Mutating a nanobody against a universal stress protein

The target is a universal stress protein from Alphaproteobacteria, or possibly one domain of it. The site considered here spans a long loop, the end of a strand and a nearby helix, and it mixes charged side chains with aromatic ones.

Target sequence: MLKNIMCPIDGSDCSFRALQHAAQLAKHLNAQLTVLIVVEFVVGRKDTLVNWDKQTIQSMQDQANQIATAAGVLETNIIVEKSRDVSFTIVDCAIEKDMDLIVMGASGKGGFKSFMLGSISNDVVRKSACPVTIVH

Starting nanobody (VHH) sequence: QVQLAETGGGLVQPGGARTLSCAASESINSFKMIGWYRQAPGKPRELVAEINVRGMERYGDSLKGRFTISRDNAANTVNLQMNNLAPEDTALYYCNARSADEDGIYEYWGQGTQVTVSS

This is the structural model for those sequences.
Amino acid sequence: MLKNIMCPIDGSDCSFRALQHAAQLAKHLNAQLTVLIVVEFVVGRKDTLVNWDKQTIQSMQDQANQIATAAGVLETNIIVEKSRDVSFTIVDCAIEKDMDLIVMGASGKGGFKSFMLGSISNDVVRKSACPVTIVH
Amino acid sequence: QVQLAETGGGLVQPGGARTLSCAASESINSFKMIGWYRQAPGKPRELVAEINVRGMERYGDSLKGRFTISRDNAANTVNLQMNNLAPEDTALYYCNARSADEDGIYEYWGQGTQVTVSS
Repeated sequence: MLKNIMCPIDGSDCSFRALQHAAQLAKHLNAQLTVLIVVEFVVGRKDTLVNWDKQTIQSMQDQANQIATAAGVLETNIIVEKSRDVSFTIVDCAIEKDMDLIVMGASGKGGFKSFMLGSISNDVVRKSACPVTIVH
Repeated sequence: QVQLAETGGGLVQPGGARTLSCAASESINSFKMIGWYRQAPGKPRELVAEINVRGMERYGDSLKGRFTISRDNAANTVNLQMNNLAPEDTALYYCNARSADEDGIYEYWGQGTQVTVSS
């Protein structure tokens, strides 16, 4: 039974198309929709609070809420995670939150053509404990 | 302030094995990730292995299979078993732990323990 659907986004058009699909599924299945934003950082950053690009993250949250509302999803859970390994974090979050389905774009910010899987989506498909839907 | 203490370094013969241990001043289960990085002279610091609270493990490229990370909750340590050591494994090995809240990432490093593989 599909009760919990997760959609990772990175601000790309492909990721928002995936979210639109995930929101339509969540609405029709009466499932909870969770949006995951993974903010990547690198080794060697200070171990203090850093000023991430909060405006960009807020813009993604606003657009995700707008897409979900347009599909008729009344409540959307948005999670922001910070990580050195995006695909690992997606898989781990899906396990932690007991997700039944991951819906994600075929490519990310790099703008790859729709018939090619990006490295992150390919890794998630290979490593996921639950079904993954790839949206082109 | 979180403190991480590495032990188990030293001189090792090629082909040998060694276990490194990282003791933490807080519960090792309070971190999102905890594990090991290494730095050889003149090279960038690189991931060796790390483990999260759910037991998911991540290894640096080409290190999987020779090195194994594990948690020991009773001892409150994170251990790195290194097998079949070679001179290219000579480096300063650091324990690293990360936690996060809604505002940021908090990262902690130990002082490092030297592993030297010589002929």

All structures and effects on binding described here are computed predictions, with no laboratory measurement behind them. Residues are numbered sequentially along each chain, without an antibody numbering scheme, and belong to the binder unless marked as the target's.

In the starting model, CDR1 touches target E81 and F88, CDR2 lies along the stretch from target D85 to E96, and CDR3 meets target F41, D47, K82 and R84. Each step applies mutations chosen by a script to the current lead, the best design so far.

The first step makes N96R and Y106N in CDR3. N96 only grazes target R84, and Y106 has no consistent contact. Predicted affinity worsens, so the starting design stays. The variant cannot be placed reliably on the target. An arginine beside target R84 could cause repulsion, but its effect cannot be separated from the loss of the tyrosine.

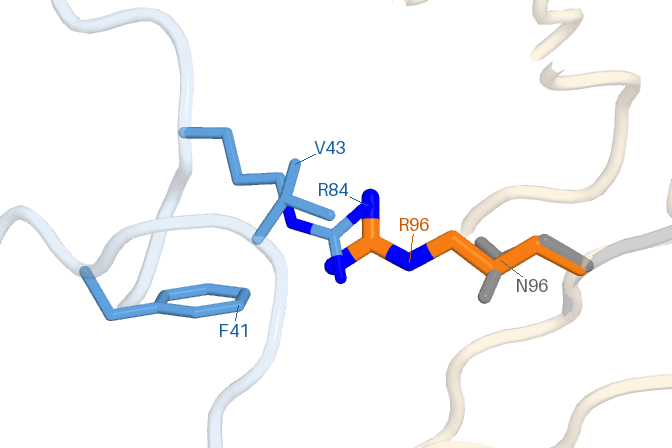
N96R laid onto the earlier design's pose, with the old side chain gray, the new one orange, and target F41, V43 and R84 blue. Only one of the repeated predictions is pictured each time, with dashes for its possible hydrogen bonds; some don't hold up in repeat predictions, and the text doesn't count them.

Next come R58P, D103N and E107Y. R58 rests against target D85 and F88 and forms a salt bridge with the aspartate. D103 brushes target K82, while E107 lies against target D47 and pairs with target R84. The prediction is a probable loss in affinity, and the mutations are dropped. No dependable binding geometry emerges, perhaps because salt bridges are removed or because proline distorts the CDR2 backbone.

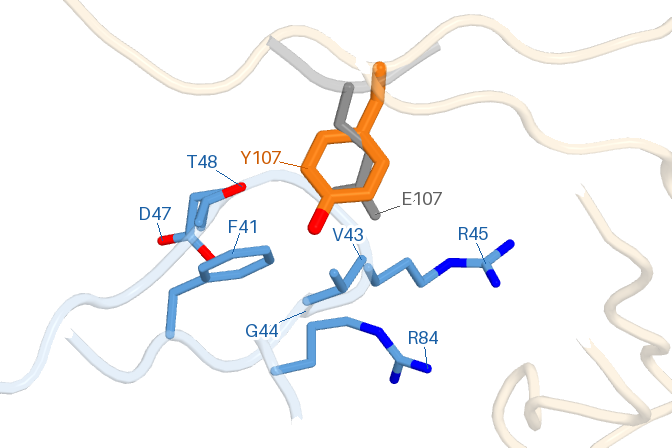
E107Y with target F41, V43, G44, R45, D47, T48 and R84.

Step three combines K32N, R58N and N96E. K32, in CDR1, forms a salt bridge with target E81, R58 meets target D85 and F88, and N96 sits at the edge of target R84. In short, binding is expected to be worse, and the lead stands. The modelled complex is uncertain. Glutamate might attract target R84, but any such benefit seems too small to offset the other changes.

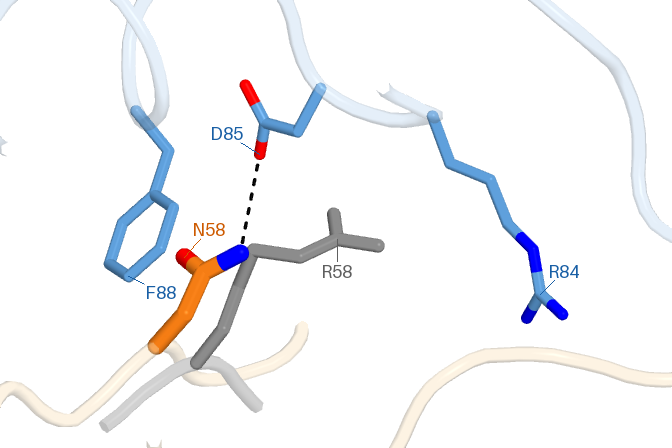
R58N with target R84, D85 and F88.

Step four makes K32R alone, exchanging the lysine that pairs with target E81 for another positive residue. The computed verdict is detrimental, and lysine is retained. The variant has no well-defined position on the target. Since the charge is conserved, this position probably also depends on shape, with arginine's longer reach and broad, flat tip fitting less well.

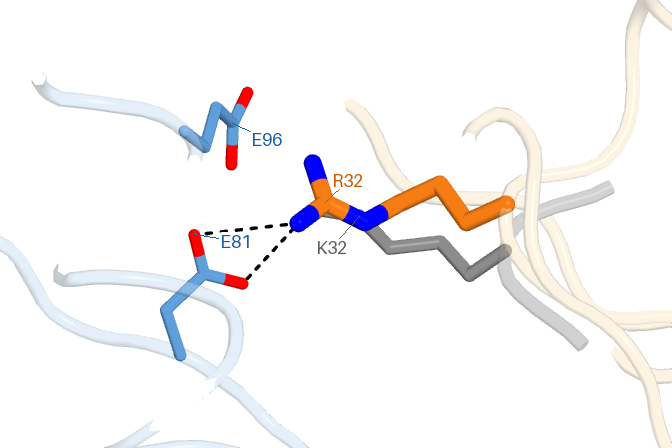
K32R with target E81 and E96.

In CDR2, step five makes N52D and E57I. N52 forms a hydrogen bond with target D92, and E57 lightly touches target F88. As a variant of the current lead, this is a weaker predicted binder and is set aside. Its contacts cannot be assigned with confidence. Aspartate would face the like charge of target D92, a plausible cause, although E57I may contribute.

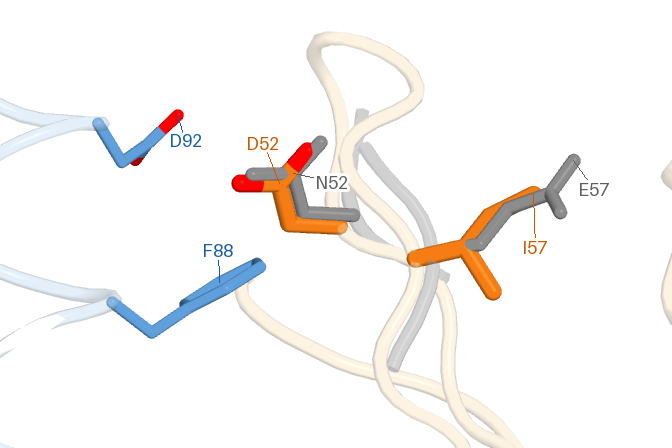
N52D and E57I laid onto the earlier design's pose, with target F88 and D92.

Step six makes S99T and G104A in CDR3. S99 has no regular partner, and G104 just reaches target K82. Predicted affinity improves, and this variant becomes the current lead. T99 and A104 touch the target no more than their predecessors did, but a backbone hydrogen bond appears between D101 and target K82. Branched threonine and alanine both allow less backbone freedom than the residues they replace, so the pair may steady the loop in a useful shape.

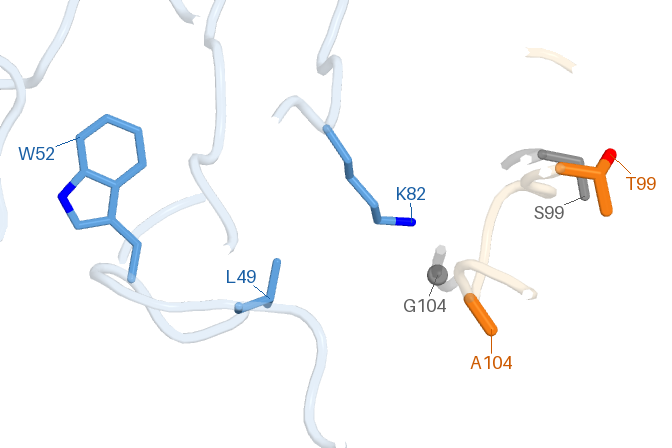
G104A and S99T with target L49, W52 and K82.

K32S, R58S and I105A follow. K32 and R58 pair with target E81 and D85 respectively, R58 also leans on target F88, and I105 nestles against target F41 and K82. The model points to a large loss in affinity, and the lead is unchanged. No convincing complex is found. The small replacements probably give up both charge pairing and nonpolar packing, in unknown proportions.

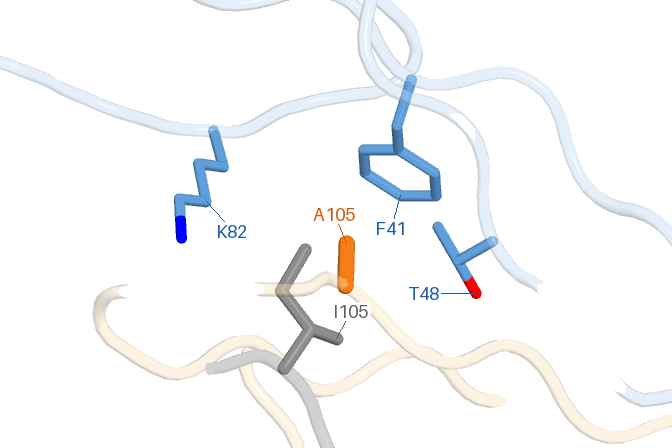
I105A with target F41, T48 and K82.

Step eight makes the single mutation K32T, again at the partner of target E81. Binding is expected to be much worse, so lysine stays. The model cannot settle how this variant sits on the target. Threonine is short and neutral and cannot form the salt bridge. Together with K32R, this suggests that the position needs both the charge and the particular geometry of lysine.

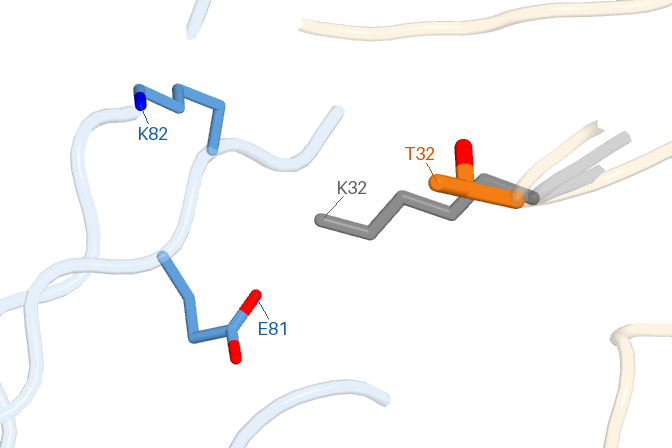
K32T with target E81 and K82.

Step nine pairs K32P with D103W, replacing the lysine that bridges to target E81 and an aspartate that skims target K82. The variant is computed to be strongly detrimental and is discarded. Its placement is unresolved. Losing lysine could be enough, judging from K32T, although a rigid proline in CDR1 or a bulky tryptophan in CDR3 may add to the cost.

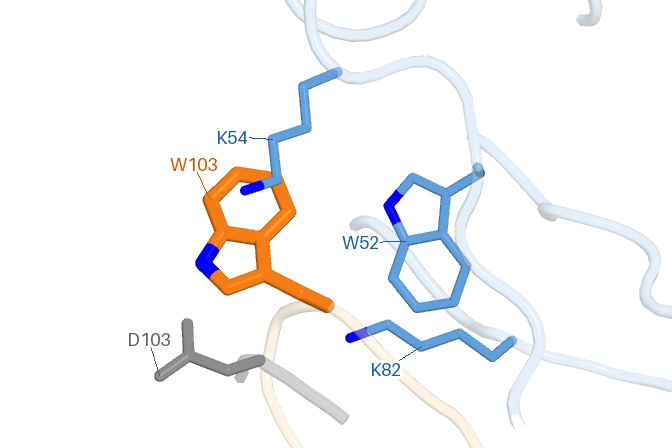
D103W with target W52, K54 and K82.

Step ten makes N52G and R58F in CDR2, where N52 bonds to target D92 and R58 engages target D85 and F88. This is a far weaker predicted binder than the current lead, which remains in place. There is no trustworthy pose to inspect. Phenylalanine could in principle stack on target F88, but it cannot pair with a carboxylate, and glycine has no side chain to offer target D92.

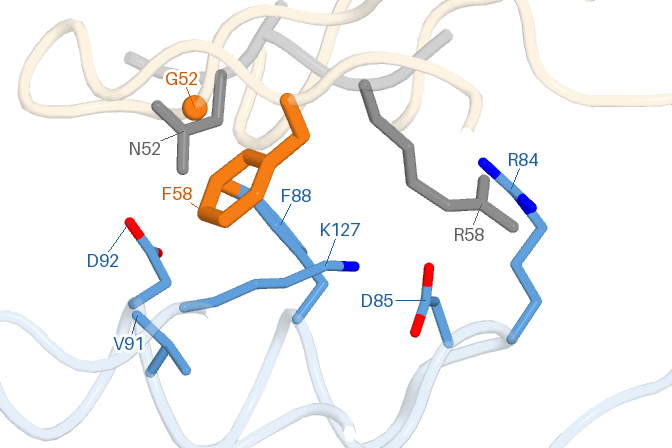
R58F and N52G with target R84, D85, F88, V91, D92 and K127.

Step eleven makes A100S at a CDR3 position with no lasting target contact. Predicted affinity is roughly maintained, and the lead keeps alanine. Serine makes only glancing contact with target K82, so its added hydroxyl probably contributes little to the interface.

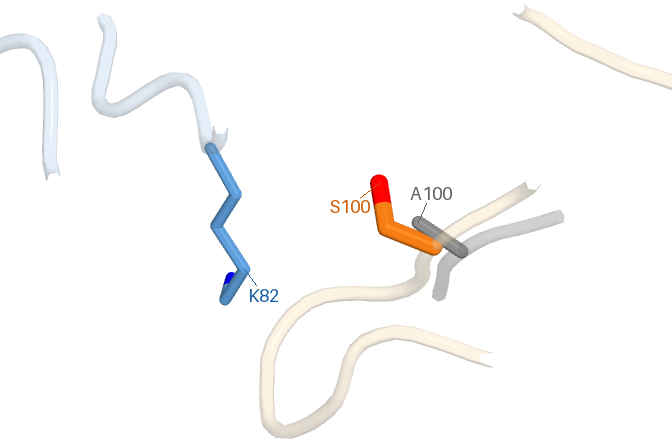
A100S with target K82.

Step twelve combines M33A, R98W and E107Q. In the current lead, M33 in CDR1 has no persistent contact. R98 lies against target F41 and R84, close to the latter's positive charge, and E107 forms a salt bridge with that same arginine. The prediction is a probable gain in affinity, and all three mutations enter the current lead.

A33 makes no stable contact either, while W98 packs against target F41, K82 and R84. Q107 forms hydrogen bonds with target R84 and the backbone of target G44 and K46, and its own backbone bonds to that of target D47. Elsewhere, target R84 gains a salt bridge from E50 and a hydrogen bond from N96. A100 now presses on target K82, although E102 loses a backbone hydrogen bond to that lysine.

Tryptophan plausibly relieves the repulsion between the arginines while giving the target's long basic side chains a broad ring to lie on. Glutamine, unlike glutamate, can donate hydrogen bonds to the target loop's backbone. This step does not show how the credit divides.

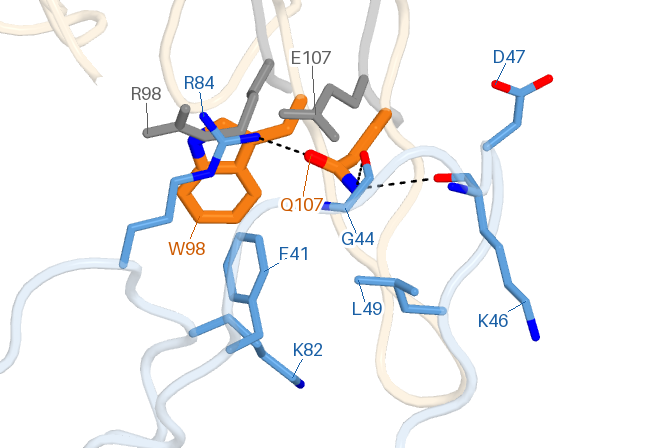
E107Q and R98W with target F41, G44, K46, D47, L49, K82 and R84.

Step thirteen makes N52R, W98Q and E102Q. N52 bonds to target D92, W98 sits among target F41, K82 and R84, and E102 has marginal contact with target K54 and K82. In short, much worse binding is predicted, and none of the mutations is kept. The bound arrangement is unclear. Glutamine lacks tryptophan's packing surface and arginine may be too long for position 52, so either could be responsible.

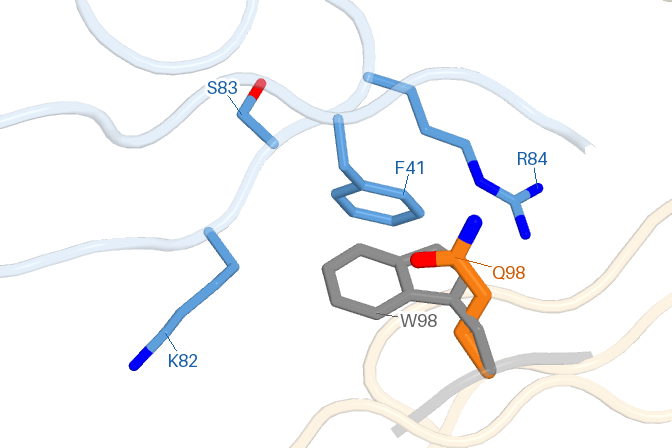
W98Q laid onto the earlier design's pose, with target F41, K82, S83 and R84.

Step fourteen makes R54K and E57Y in CDR2. R54 forms a salt bridge with target D92 and rests on target E96, while E57 grazes target F88. The computed verdict is strongly detrimental, and the lead is retained. Yet K54 forms salt bridges with both target D92 and E96, and Y57 still grazes target F88. M56 loses its packing on target I95, and D101 loses its backbone hydrogen bond to target K82. The binder may have shifted, but the contacts at the mutated positions do not explain so large a loss.

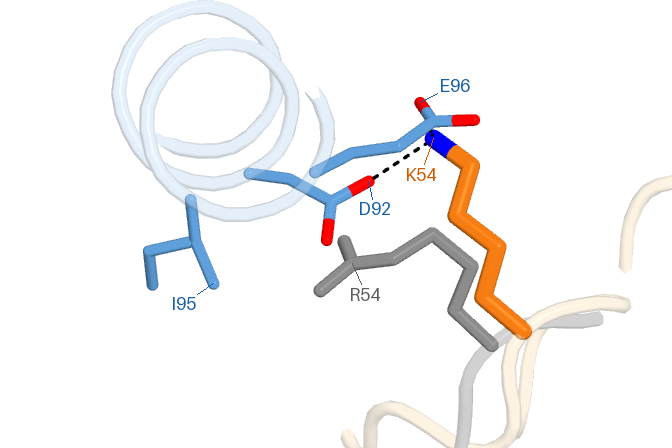
R54K with target D92, I95 and E96.

Step fifteen combines R58L, W98F and I105P. Here R58 lies against target D85 and F88, and W98 against target F41, K82 and R84. I105 touches target F41 and K82 and shares a backbone hydrogen bond with target L49. The variant is modelled as a far weaker binder than the current lead and is dropped.

L58 preserves the packing, but F98 reaches only target R84 and P105 no longer holds any contact. A100 and D101 lose their contacts with target K82, and D103 loses a salt bridge with target K54, although Q107 gains a hydrogen bond to target T48. The damage seems to centre on CDR3, where phenylalanine covers less surface and proline cannot donate a backbone hydrogen bond.

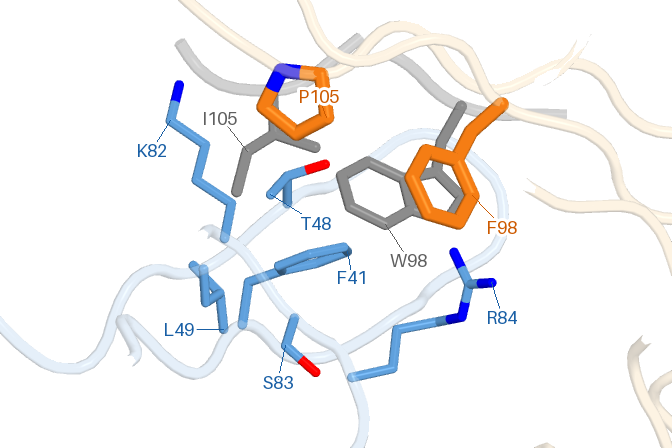
W98F and I105P with target F41, T48, L49, K82, S83 and R84.

Step sixteen makes A33M, returning methionine to a CDR1 position where alanine has no consistent contact. Predicted affinity improves, and the variant becomes the current lead. M33 packs against target F88, and W98 adds contact with target S83. The longer, flexible side chain probably reaches an aromatic surface that alanine cannot. This also suggests that step twelve succeeded despite M33A.

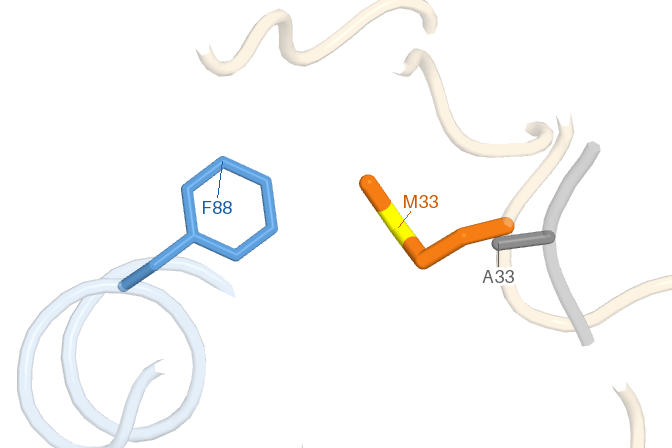
A33M with target F88.

This lead is the best design overall. It carries R98W, S99T, G104A and E107Q, all in CDR3, and is predicted to bind far better than the start, with a confidently modelled interface.

Final sequence: QVQLAETGGGLVQPGGARTLSCAASESINSFKMIGWYRQAPGKPRELVAEINVRGMERYGDSLKGRFTISRDNAANTVNLQMNNLAPEDTALYYCNAWTADEDAIYQYWGQGTQVTVSS

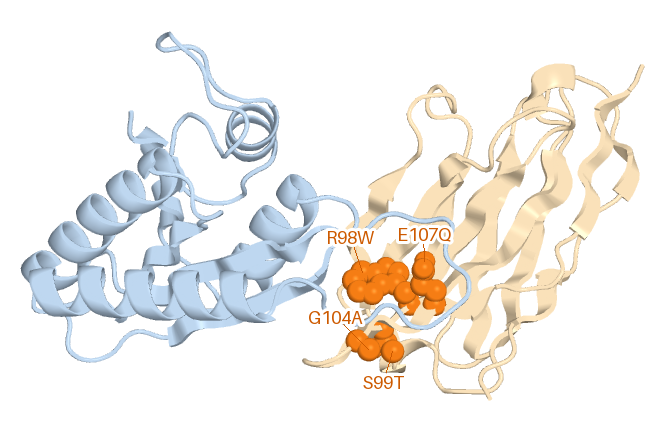
The final complex, with the target pale blue, the binder pale orange and the side chains that differ from the start as orange spheres.

Against this target, the predictions favor a large aromatic residue at position 98 and a hydrophobic one at 105, with W98 and I105 covering target F41 and K82. They favor polar or acidic partners around target R84, supplied by Y37, E50, N96 and Q107, the last also bonding to the target loop's backbone. T99 and A104 are favored as a pair, probably for loop shape. In CDR1, single mutations support lysine at 32, facing target E81, and methionine at 33, against target F88. In CDR2, the preferred design keeps polar N52 and basic R54 by target D92, nonpolar M56 on target F88 and I95, and basic R58 by target D85, although none was tested alone.

The predictions disfavor replacing K32 and, on the less direct evidence of combined mutations, shrinking positions 98 or 105, putting proline at contact positions, or placing like charges beside target R84 or D92. Even exchanges between lysine and arginine call for caution at this interface.